Design review of a minibinder against a bacterial ABM domain-containing protein

This site on a bacterial ABM domain-containing protein asked a binder to cover a patch of aromatic and aliphatic side chains while also suiting the polar groups around it, among them an acidic loop and a helical lysine. The starting design was a helical minibinder of 65 residues that met the target mostly through its third helix. All structures and binding effects here were computed and, however plausible, remain unmeasured predictions.

Target sequence: MGMKTKKAISKRMLGVFTVLFMNGSLATPQIADENQEIVAKMTRYEVKKESQEKFQKAVADYVKKSISNGNNIMSEAYFEQEDHAIIWLFERWKNQSELEKFEKNFPQLISLAKTELVNPTRISYVKDLEPLTKKQWRKTSKKGEEQLTIMLFVDAKKGTENNFIEVYHEAMPKFRSEPGVVTYQLSQLKEDSSQFVTFEKFRNKEAFQYHLDFPPIQPVIDYLNTSIKKQPFQDGIHNLIEFAPLTRE

Starting binder sequence: MKKKEIRIKRLKKLLKLRDEFKKYMSSDEGKNASPEIQSALFKMFMLINILLSDDSDLFEELKKL

In the starting model, binder F42, M46, L47 and I50 covered a patch formed by target F208, L212, I221, F233 and I237. Around it, binder R18, D54 and K63 formed salt bridges with target E82, K205 and D83, respectively. Each trial was made from, and compared with, the best design up to that point, called the reference.

Trial 1 made F59->Y, and predicted binding was reduced. The binder's phenylalanine, late in the third helix, had rested against target E82, and tyrosine touched both Q81 and E82. The added hydroxyl found no hydrogen-bond partner on the target, so it may have been partly shielded from water without compensation. F59 was retained.

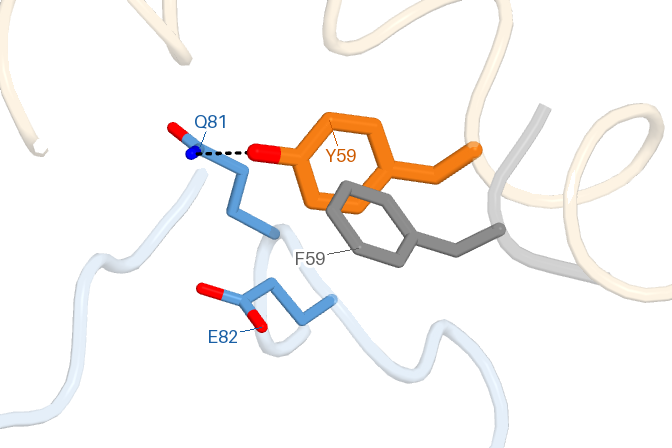
F59->Y beside target Q81 and E82, with the old side chain in gray, the new one in orange and target residues in blue. The close-ups each come from a single predicted structure, whose polar contacts are dashed; the text counts only contacts that most of the models share.

In trial 2, K63->N left predicted binding essentially unchanged. Near the binder's C-terminus, the salt bridge to target D83 gave way to a hydrogen bond with the E82 backbone, while binder E60 came against target H84. These contacts may have offset the lost charge pair. The starting design remained the reference.

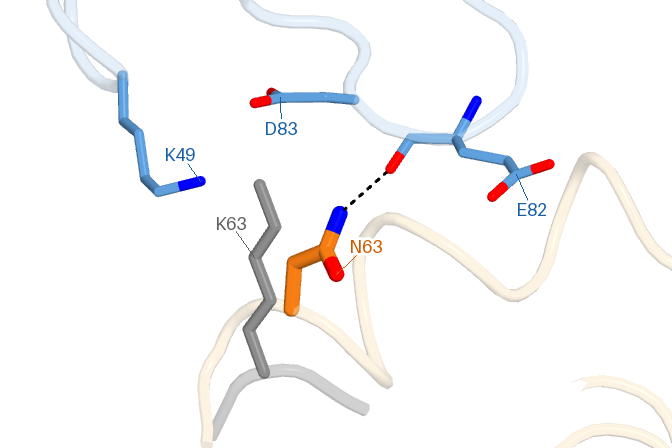
K63->N with target K49, E82 and D83.

Predicted affinity fell with M46->W in trial 3. Methionine, in the middle of the third helix, had lain against target F208, L212 and I237. Tryptophan kept those neighbors and also reached I150, but its large, rigid ring probably fitted the space less comfortably. The mutation was dropped.

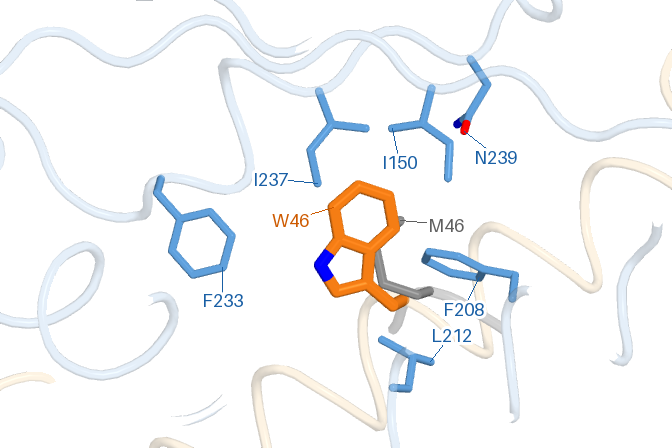
M46->W among target I150, F208, L212, F233, I237 and N239.

Trial 4 tried M46->L, with little change in predicted binding. Leucine touched the same target residues as methionine, suggesting that a nonpolar side chain of similar size was sufficient. Elsewhere, binder K22 shifted toward target F233 and lost its salt bridge to D235, with no evident net cost. The reference kept methionine.

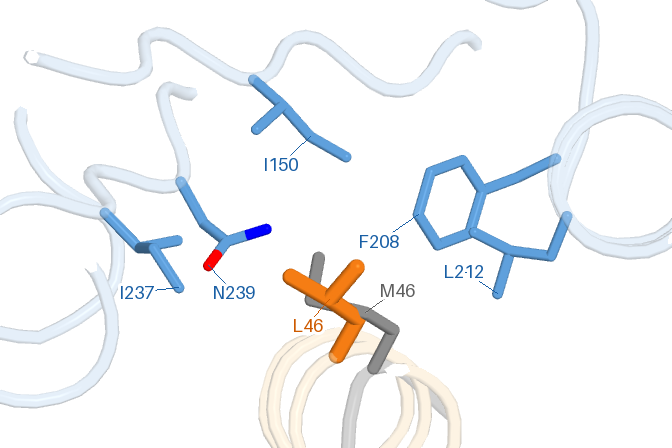
M46->L among target I150, F208, L212, I237 and N239.

With F59->R in trial 5, the design was predicted to bind far worse. Arginine replaced the ring's packing against target E82 with a salt bridge, while binder K22 lost target P232 and D235, and binder M46 lost L212. An exposed charge pair may have been a poor substitute for aromatic packing, although the distant losses could also have mattered. Phenylalanine stayed.

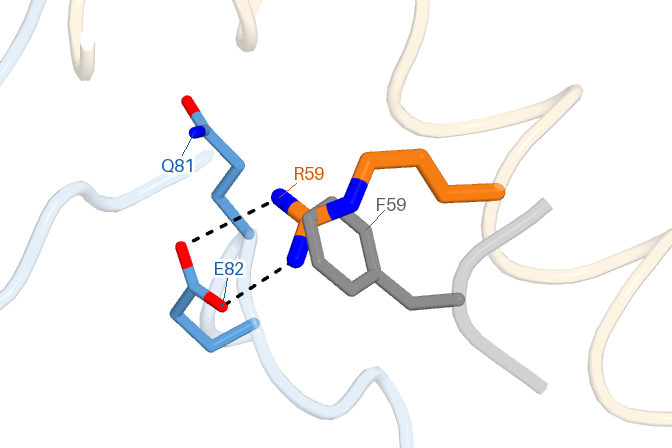
F59->R beside target Q81 and E82.

Trial 6, D57->N, left predicted affinity about level. This third-helix aspartate had only grazed target H84, and asparagine made no lasting contact with the target. Despite some reshuffling elsewhere, the charge at this peripheral position seemed to matter little, and the mutation was not kept.

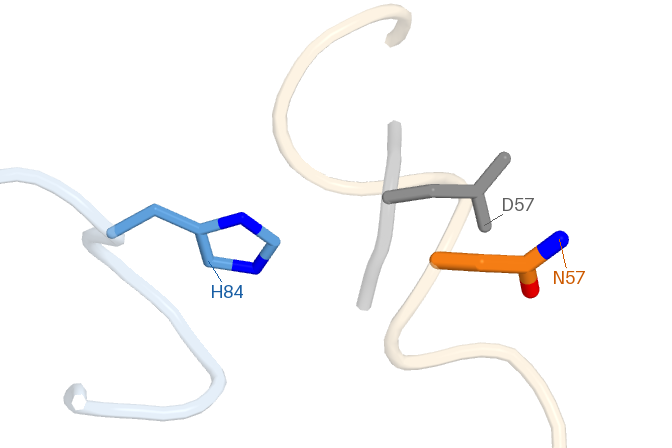
D57->N near target H84.

Trial 7 introduced I50->M, and predicted binding was improved. Both side chains lay against target K205 and F208, but new contacts appeared along the third helix: binder S39 and N49 hydrogen-bonded to target Q218 and N239, respectively, and binder F42 reached I217. Flexible, unbranched methionine may have let the helix settle better than beta-branched isoleucine did. This design became the reference.

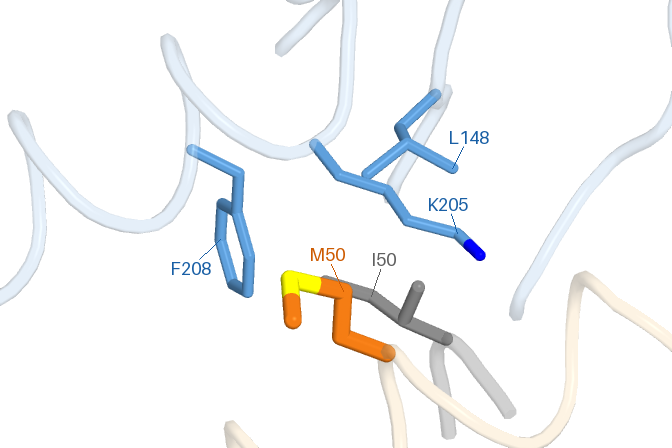
I50->M with target L148, K205 and F208.

In trial 8, E60->Q made no appreciable difference to predicted binding. The binder's glutamate had sat near the like charge of target D83. Glutamine removed that repulsion, preserved the contacts with H84 and added a hydrogen bond to target Q52. However, binder F42 lost some packing and N49 lost its hydrogen bond, perhaps cancelling the local benefit. E60 was retained.

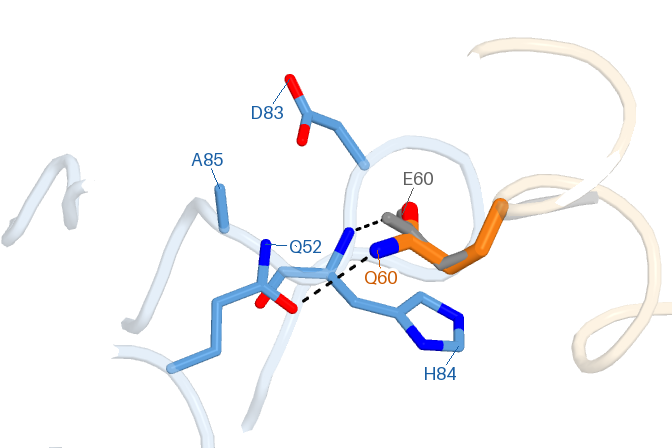
E60->Q with target Q52, D83, H84 and A85.

D54->E, in trial 9, lowered predicted affinity. Either acid formed the salt bridge to target K205, but with the longer one, binder F42 lost target I217 and binder N49 lost its bond to N239. Accommodating an extra methylene may have nudged the third helix out of position. Aspartate stayed.

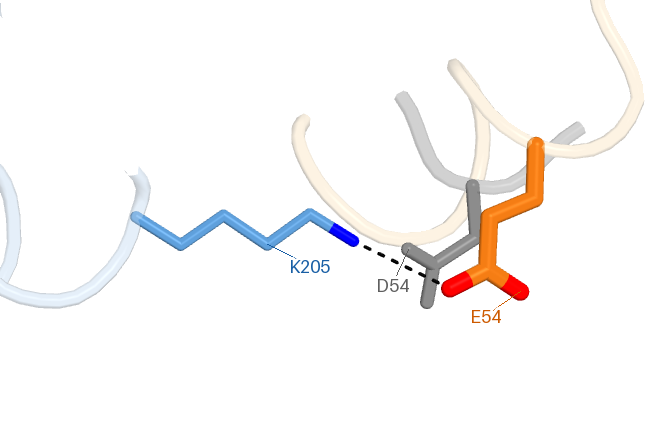
D54->E beside target K205.

Trial 10 made M46->R, and predicted binding was greatly reduced. Arginine formed a salt bridge with target E200 and still touched F208 and L212, but it gave up I237, and binder N49 again lost its hydrogen bond. Burying a charge in this nonpolar patch probably cost more than the pairing returned. The mutation was discarded.

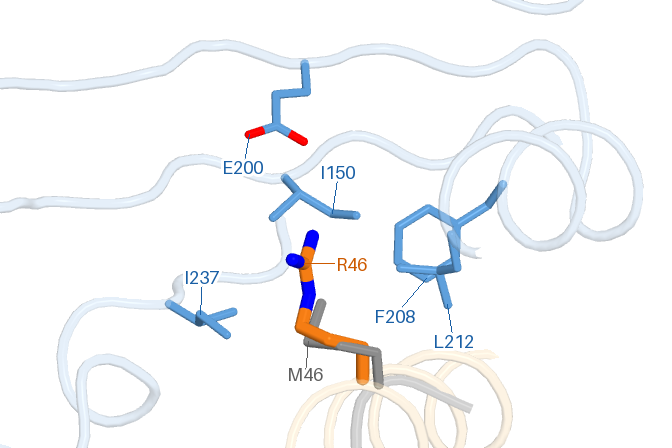
M46->R among target I150, E200, F208, L212 and I237.

Predicted affinity rose with P35->N in trial 11. Proline, at the start of the third helix, had made no persistent target contact, whereas the asparagine amide hydrogen-bonded to target D222 and N225. Binder Q38 and S39 also engaged N225, and binder K31 reached Q231. This polar network apparently outweighed the loss of some F42 packing and of the salt bridge from binder K22 to target D235. The mutation joined I50->M in the reference.

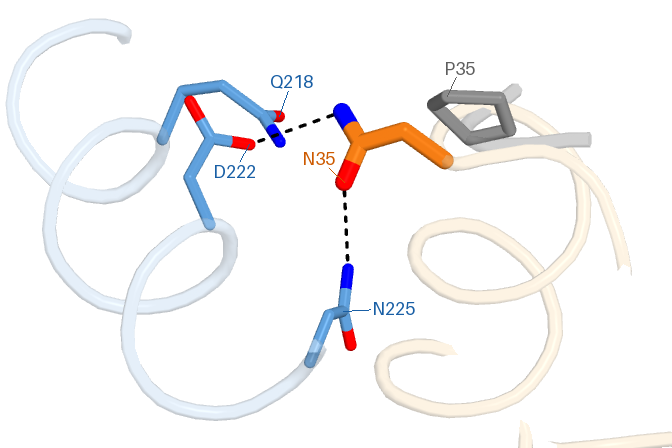
P35->N with target Q218, D222 and N225.

Trial 12 tested M25->L, which was predicted to bind worse. This first-helix side chain moved from target P232 to F233, and binder K31, F45 and M46 lost their respective contacts with Q231, P232 and F233. In this setting, leucine seemed to disturb the fit against that target loop. It was not carried forward.

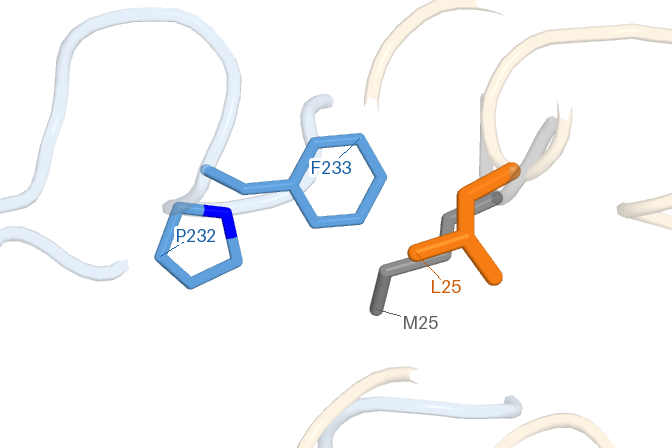
M25->L beside target P232 and F233.

In trial 13, K22->E improved predicted binding. The first-helix lysine by then only brushed target P232, while glutamate packed against it; binder S56 lost a hydrogen bond to target Q81. Closer packing may have helped, but the contacts did not clearly explain the benefit of reversing the charge. The mutation was added to the reference.

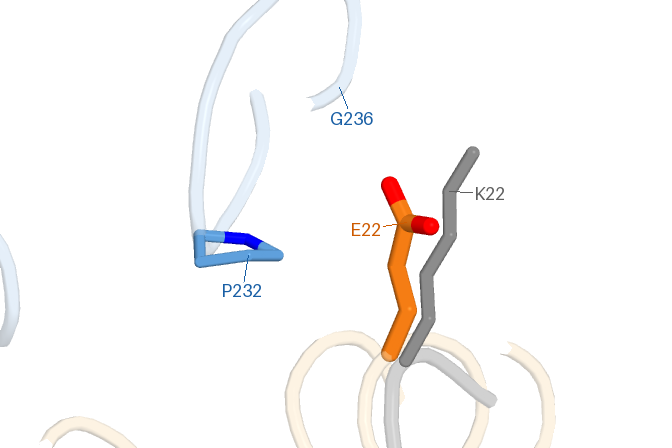
K22->E with target P232 and G236.

Trial 14 repeated M25->L on the new reference, and predicted binding was about unchanged. Leucine now stayed on target P232, as methionine had, and the earlier losses along that loop did not recur. Its effect thus appeared to depend on binder residue 22, about one helical turn away. Methionine was retained.

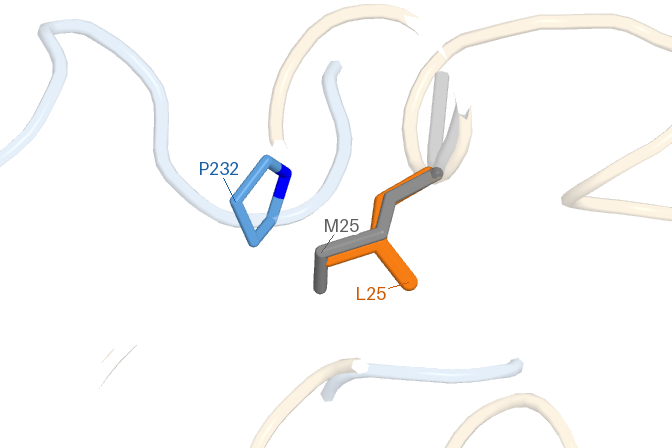
M25->L beside target P232.

Predicted affinity held steady with Q38->K in trial 15. Like glutamine, the third-helix lysine lay against target N225, and it added a hydrogen bond to that residue's backbone. Binder N35 and S39 meanwhile lost their own bonds to N225, suggesting an even trade. The reference kept Q38.

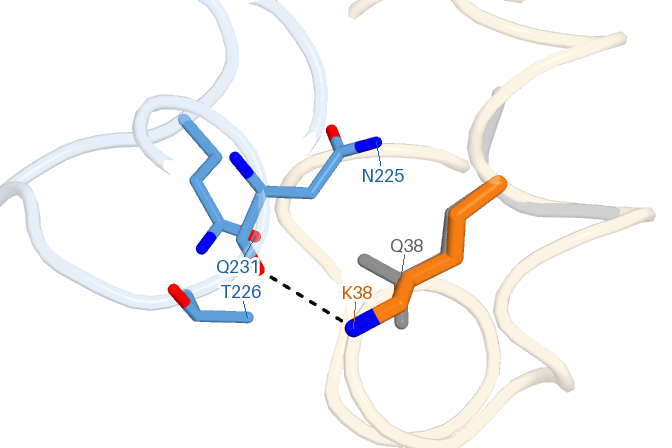
Q38->K with target N225, T226 and Q231.

Trial 16 made L47->I, and the design was predicted to bind about equally well. Both isomers rested on target L212 and apparently covered it adequately, although binder M50 lost contact with target Q209. The mutation was not adopted.

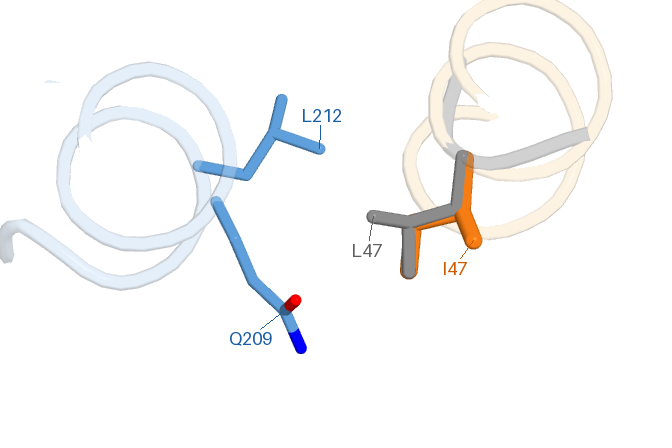
L47->I beside target Q209 and L212.

The best design overall was that of trial 13, carrying K22->E + P35->N + I50->M. It was predicted to bind far better than the starting design, and its interface was modelled with confidence.

Final binder sequence: MKKKEIRIKRLKKLLKLRDEFEKYMSSDEGKNASNEIQSALFKMFMLINMLLSDDSDLFEELKKL

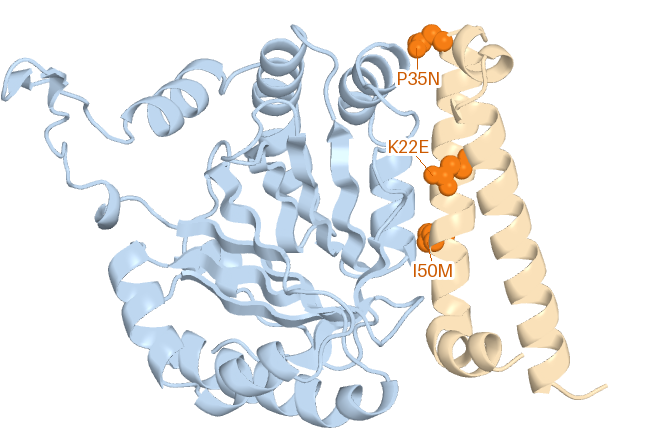
The final complex, with the target in pale blue, the binder in pale orange and the side chains of K22->E + P35->N + I50->M as orange spheres.

The predictions favored a binder whose third helix laid F42, F45, M46, L47 and M50 across the nonpolar surface around target F208, L212, I221, F233 and I237. Binder position 46 suited a medium-sized nonpolar residue, methionine or leucine; position 47 accepted leucine or isoleucine; and position 50 did better with methionine than isoleucine. At the rim, the models favored asparagine at 35 to bond with target D222 and N225, the short acid at 54 opposite K205, phenylalanine at 59 against E82, and glutamate at 22 beside P232. Binder positions 38, 57, 60 and 63 tolerated the polar replacements tried.

The predictions argued against tryptophan or arginine at binder position 46, tyrosine or arginine at 59, the longer acid at 54, and leucine at 25 while 22 was still lysine. Above all, they disfavored exchanging a well-packed nonpolar side chain for arginine, even where that produced a new salt bridge.